# Mutating a nanobody against an endo-beta-N-acetylglucosamidase-like protein

Our target was a mannosyl-glycoprotein endo-beta-N-acetylglucosamidase-like domain-containing protein.

Target sequence: MNQRVYNILMLLLIGGLYGLYYIDYQEGHKEPEKVDVLRLEQPEFLLSEAPDDYLMEALEYYNIKHKNIVYAQAILETGHFQSKVCKEYNNLFGLYSSYKGDYYKFDHWSESVVAYLNYIQYRYKPPDDYYQFLINIGYAEDPQYVEKLKNIVKRYG

Starting nanobody, numbered sequentially along the chain: EVQLVESGGGLVKPGGSLRLSCAASGRPVSVFNMAWFRQAPGKEREFVSAIYVLGETKYADSVKGRFTISRDNAKNSLYLQMNSLRAEDTAVYYCAAEEVRPRHNARDDFDYWGQGTLVTVSS

Every structure and binding effect here was computed, and none was measured.

## Arg101→Gln

We swapped in Arg101→Gln, in CDR3, and the nanobody ended up a far weaker predicted binder. Glutamine kept the backbone hydrogen bond to the target's Tyr96, but the binder's His104 lost its contacts with target residues Glu77 and Tyr145. Arginine may have helped position the binding loops. The starting sequence remained our working design.

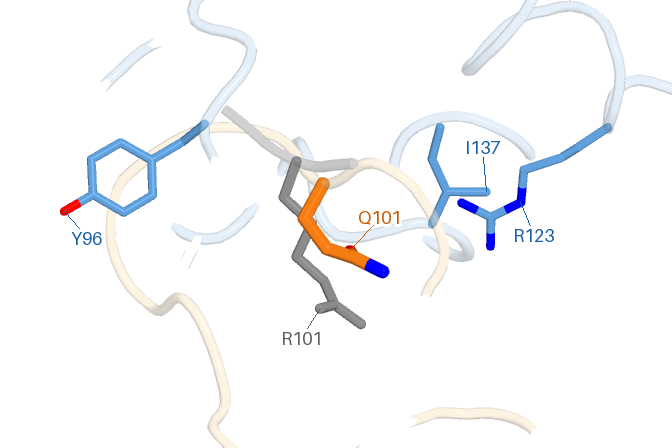
Arg101→Gln, with the old side chain gray, the new one orange, and target residues Tyr96, Arg123 and Ile137 blue. Only one of the repeated predictions is pictured each time, with dashes for its possible hydrogen bonds; the description keeps to bonds found in a majority of the models.

## Val31→Ile/Pro102→Thr

The Val31→Ile/Pro102→Thr variant's affinity was estimated to be lower than the working design's. In CDR1, isoleucine rested against the target's Tyr122, as valine had. In CDR3, threonine kept proline's contact with the target's Tyr139, bonded to its backbone and reached its Gly94, while the binder's His104 left the target's Tyr145. This design alone couldn't tell us which mutation cost more.

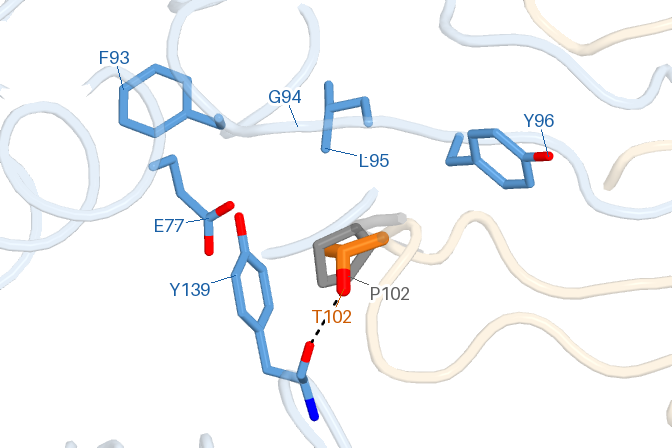
Pro102→Thr with target residues Glu77, Gly94 and Tyr139.

## Pro102→Ile

For Pro102→Ile, binding was expected to be weaker than the working design's. Isoleucine touched the target's Gly94 as well as Tyr139, but the binder's neighboring His104 lost its hydrogen bond to the target's Glu77. Proline's ring restricts the backbone, and that rigidity may have mattered more than the extra contact either replacement made.

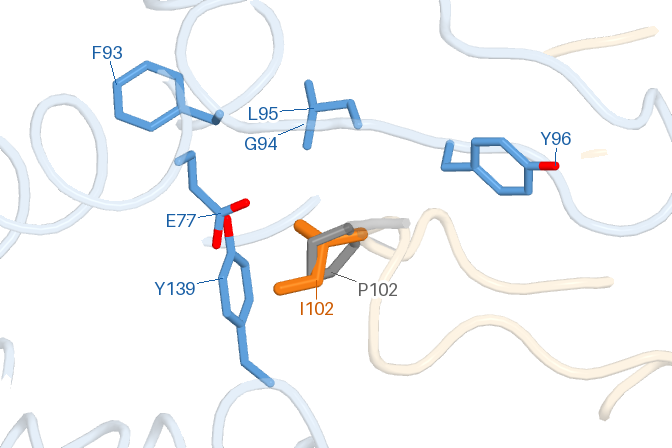
Pro102→Ile with target residues Glu77, Gly94 and Tyr139.

## Arg103→Gly

The predicted effect of Arg103→Gly on binding was neutral. This CDR3 residue stopped packing against the target's Tyr96 and Tyr103 but kept its backbone hydrogen bond to the target's Gly94. The side chain seemed dispensable, though arginine stayed in the working design.

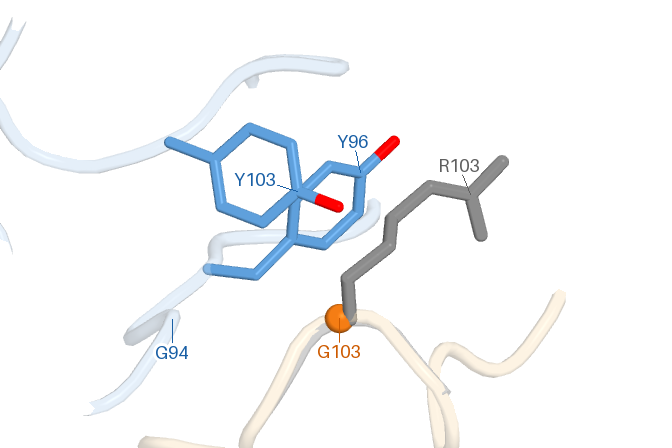
Arg103→Gly with target residues Gly94, Tyr96 and Tyr103.

## Arg27→Lys

With Arg27→Lys swapped into CDR1, we got a weaker predicted binder. Arginine had hydrogen-bonded to the target's Tyr122 and lain against both that residue and the adjacent Arg123, whereas lysine only grazed them. Since the charge was unchanged, arginine's reach and flat guanidinium group probably made the difference.

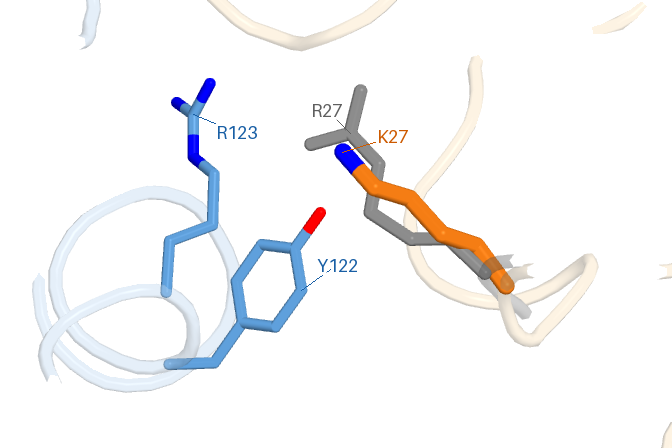
Arg27→Lys with target residues Tyr122 and Arg123.

## Arg107→Tyr

The Arg107→Tyr variant's affinity was estimated to be far below the working design's. This CDR3 arginine had formed a salt bridge with the target's Glu141, and its backbone had bonded to the target's Ser98. Tyrosine couldn't be placed reliably, so its contacts were unknown, but losing the charge pair was a plausible cause.

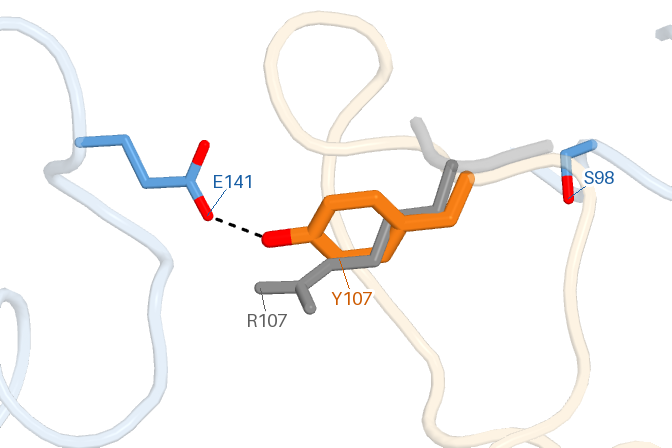
Arg107→Tyr with target residues Ser98 and Glu141.

## Arg103→His

For Arg103→His, expected binding was on par with the working design's. Histidine preserved the backbone bond to the target's Gly94 and the packing against its Tyr96 and Tyr103, and added a hydrogen bond to that last tyrosine. The extra bond brought no evident benefit, and arginine stayed.

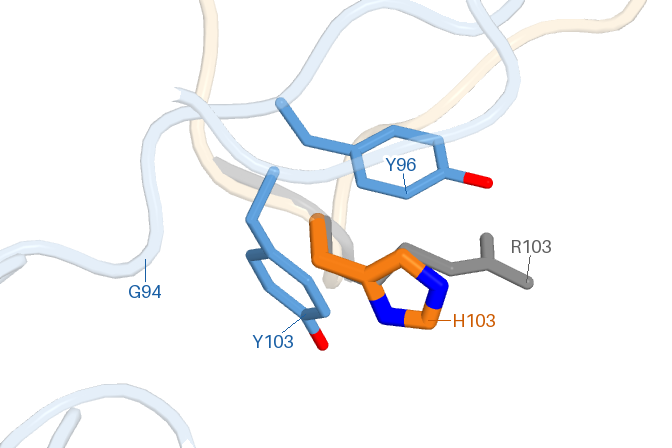
Arg103→His with target residues Gly94, Tyr96 and Tyr103.

## Val53→Phe

The computed effect of Val53→Phe, in CDR2, was strongly detrimental. Valine had nestled against the target's Tyr104 and Tyr119, while phenylalanine's position was uncertain. Perhaps a spot that suited a small hydrophobic side chain had no room for a ring.

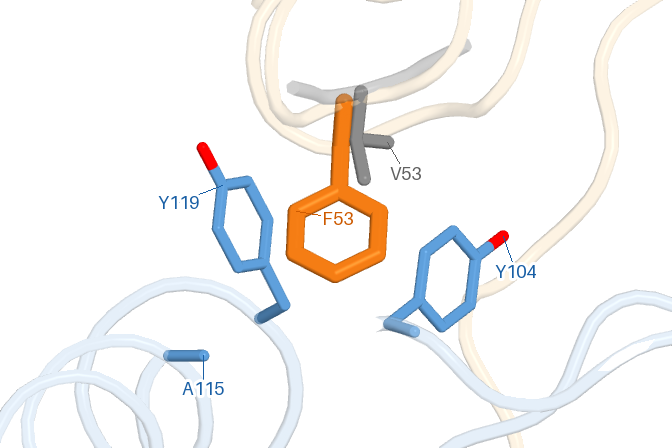
Val53→Phe with target residues Tyr104, Ala115 and Tyr119.

## Lys58→Asp/Asn105→Ser

Swapping in Lys58→Asp/Asn105→Ser gave a stronger predicted binder, which became the working design. Position 58, in CDR2, made no lasting target contact before or after. In CDR3, serine kept asparagine's hydrogen bonds to the target backbone at Gly138 and Tyr139 but no longer packed against that tyrosine, which the binder's His104 now touched. Either the smaller side chain or the charge reversal could have helped, as neither was tried alone.

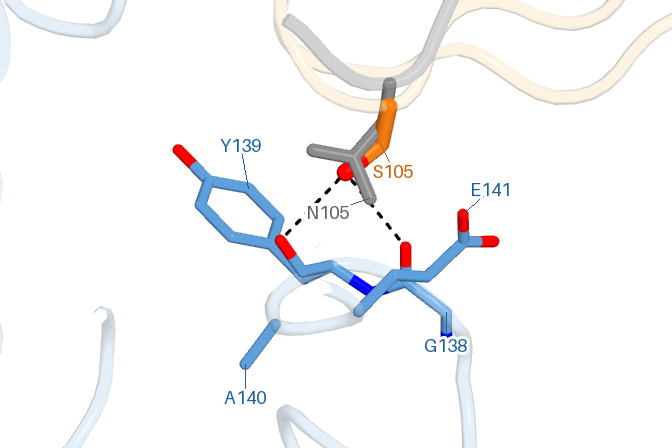
Asn105→Ser with target residues Gly138, Tyr139, Ala140 and Glu141.

## Arg101→Val

The Arg101→Val variant's affinity was estimated to be much lower than the new working design's. Like glutamine, valine kept the backbone bond to the target's Tyr96, and the losses came elsewhere. The binder's Arg27 and Leu54 let go of the target's Tyr122 and Tyr104, respectively. That again suggested an indirect role for arginine, which its own contacts didn't explain.

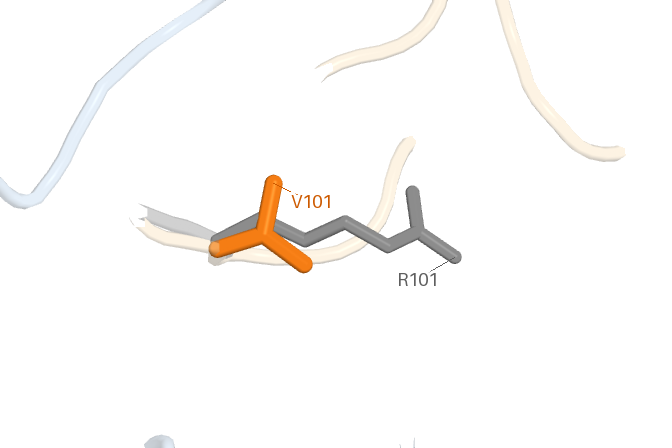
Arg101→Val, with no target residue near enough to draw.

## Arg103→Thr

For Arg103→Thr, binding was expected to be far weaker than the working design's. Threonine retained the bond to the target's Gly94 and the packing against its Tyr96 and Tyr103, so the contacts offered no explanation. Glycine and histidine had been tolerated in the starting sequence, so perhaps threonine's branching next to the backbone strained the loop.

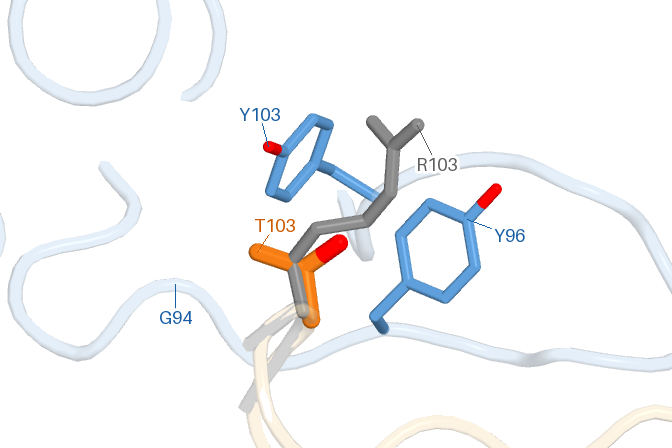
Arg103→Thr with target residues Gly94, Tyr96 and Tyr103.

## Asn33→Asp

The predicted effect of Asn33→Asp, in CDR1, was favorable, and the mutation was carried forward. Asparagine had hydrogen-bonded to the target's Tyr104, and aspartate bonded to its Ser97 as well. The binder's Glu98 also regained a bond to the backbone of the target's Ser98. A carboxylate accepts hydrogen bonds well, which probably suited this hydroxyl-rich patch without adding bulk.

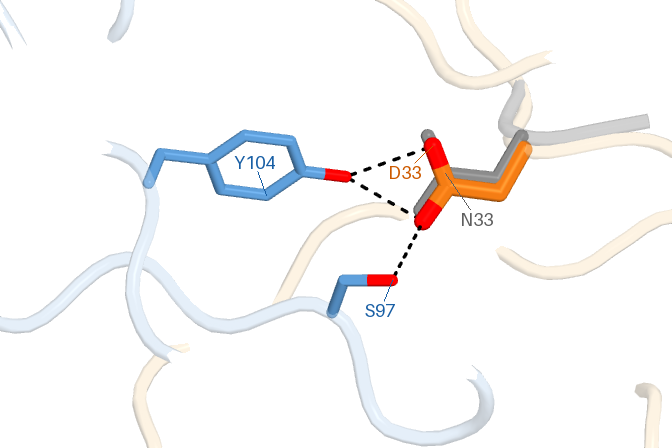
Asn33→Asp with target residues Ser97 and Tyr104.

## Glu56→Asp

With Glu56→Asp swapped into CDR2, the nanobody was predicted to bind much like the working design. Both acids formed a salt bridge with the target's Lys100, whose flexible side chain presumably absorbed the difference in length. Glutamate stayed.

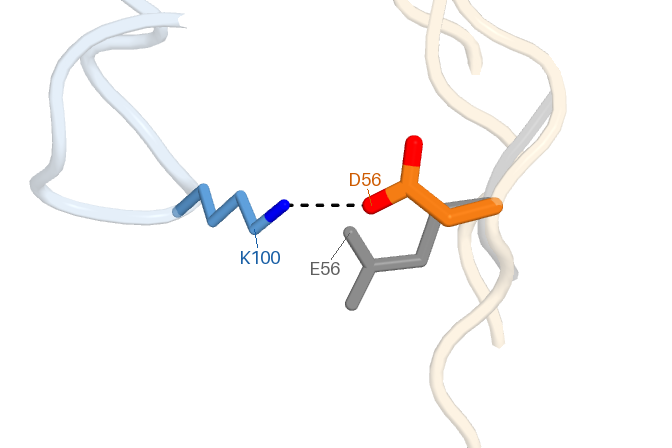
Glu56→Asp with target residue Lys100.

## Tyr52→Asp

The Tyr52→Asp variant's affinity was estimated to be higher than the working design's, so this CDR2 mutation was kept. Tyrosine had simply leaned on the target's Lys100. Aspartate held that contact, added a salt bridge to the lysine and touched the target's Tyr104. Meanwhile, the target's Tyr99 traded the binder's Phe37 for its Asp33 and Ala50. Another acid beside the lysine was the likeliest source of the gain.

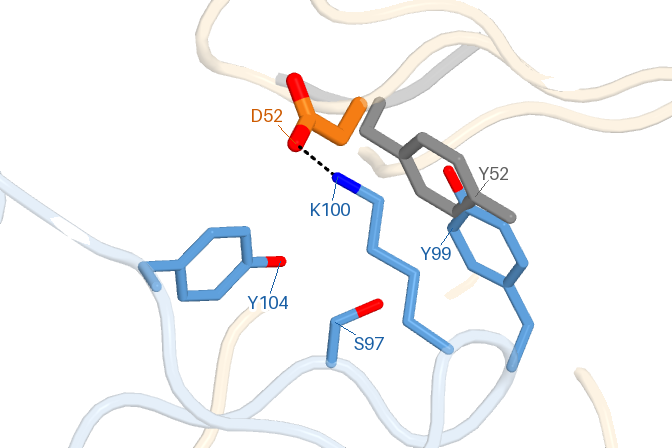
Tyr52→Asp with target residues Ser97, Tyr99, Lys100 and Tyr104.

## Phe110→Leu

For Phe110→Leu, in CDR3, expected binding was weaker than the working design's. Phenylalanine had packed against the target's Tyr99, while leucine made no consistent contact. The aromatic ring apparently supplied reach and surface that leucine lacked.

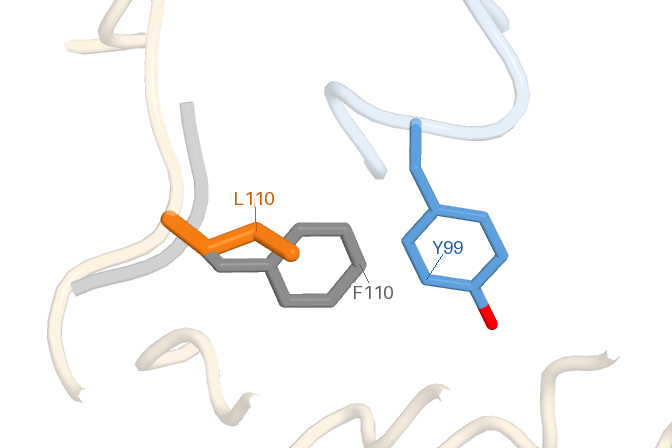
Phe110→Leu with target residue Tyr99.

## Val31→Tyr

The modelled effect of Val31→Tyr on binding was detrimental. Tyrosine kept valine's contact with the target's Tyr122 and also reached its Tyr119. Those contacts didn't account for the decline, though the bulkier side chain may have been awkward for CDR1 to accommodate.

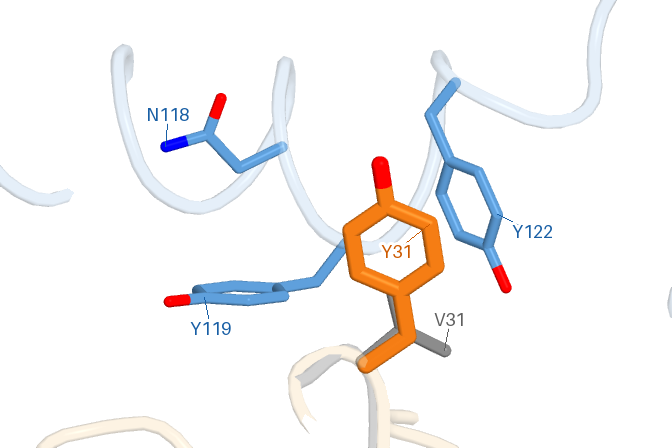
Val31→Tyr with target residues Asn118, Tyr119 and Tyr122.

## Leu54→Ile/Arg103→Ser

We swapped in Leu54→Ile/Arg103→Ser and ended up with a far weaker predicted binder than the working design. In CDR2, isoleucine held the target's Tyr104 but lost its Phe106. Serine kept arginine's contacts and added a hydrogen bond to the target's Tyr103, while the binder's Arg27 stopped packing against the target's Tyr122. Lost hydrophobic contact may have contributed, but we couldn't separate the two mutations.

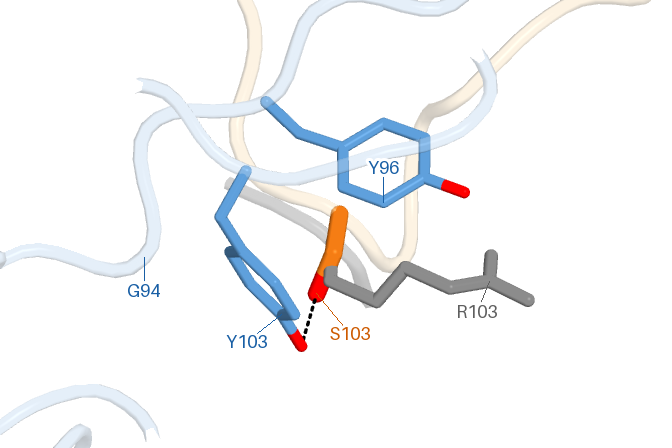
Arg103→Ser with target residues Gly94, Tyr96 and Tyr103.

## Asn33→Asp/Tyr52→Asp/Lys58→Asp/Asn105→Ser

The best design overall carried these four mutations and was predicted to bind far more strongly than the starting nanobody, with a confidently modelled interface.

Final sequence: EVQLVESGGGLVKPGGSLRLSCAASGRPVSVFDMAWFRQAPGKEREFVSAIDVLGETDYADSVKGRFTISRDNAKNSLYLQMNSLRAEDTAVYYCAAEEVRPRHSARDDFDYWGQGTLVTVSS

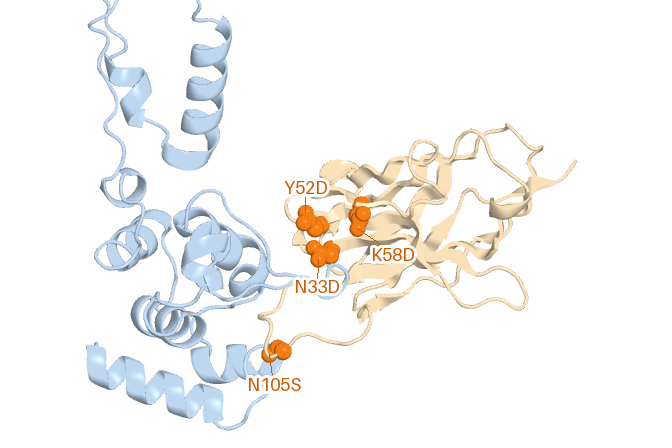
The final complex, with the target pale blue, the binder pale orange and the mutated side chains as orange spheres.

So what did this target want from a binder? The predictions favored acids in CDR1 and CDR2: aspartate at 33 for the target's Ser97 and Tyr104, and aspartate at 52 plus either acid at 56 for its Lys100. Against the target's aromatic residues, they favored keeping the binder's Arg27, compact Val31 and Val53, aromatic Phe110 and, less certainly, Leu54.

In CDR3, they favored Arg101, a rigid Pro102, and Arg107 paired with the target's Glu141. Binder positions 101, 103 and 105 bonded to the target's backbone, and the binder's His104 to the target's Glu77. Serine at 105 and aspartate at 58 were supported only as a pair.

They argued against large rings at 31 and 53, threonine at 103, and giving up arginine at 27, 101 or 107. Extra contacts alone were a poor guide, since several designs gained them and were still predicted to bind more weakly.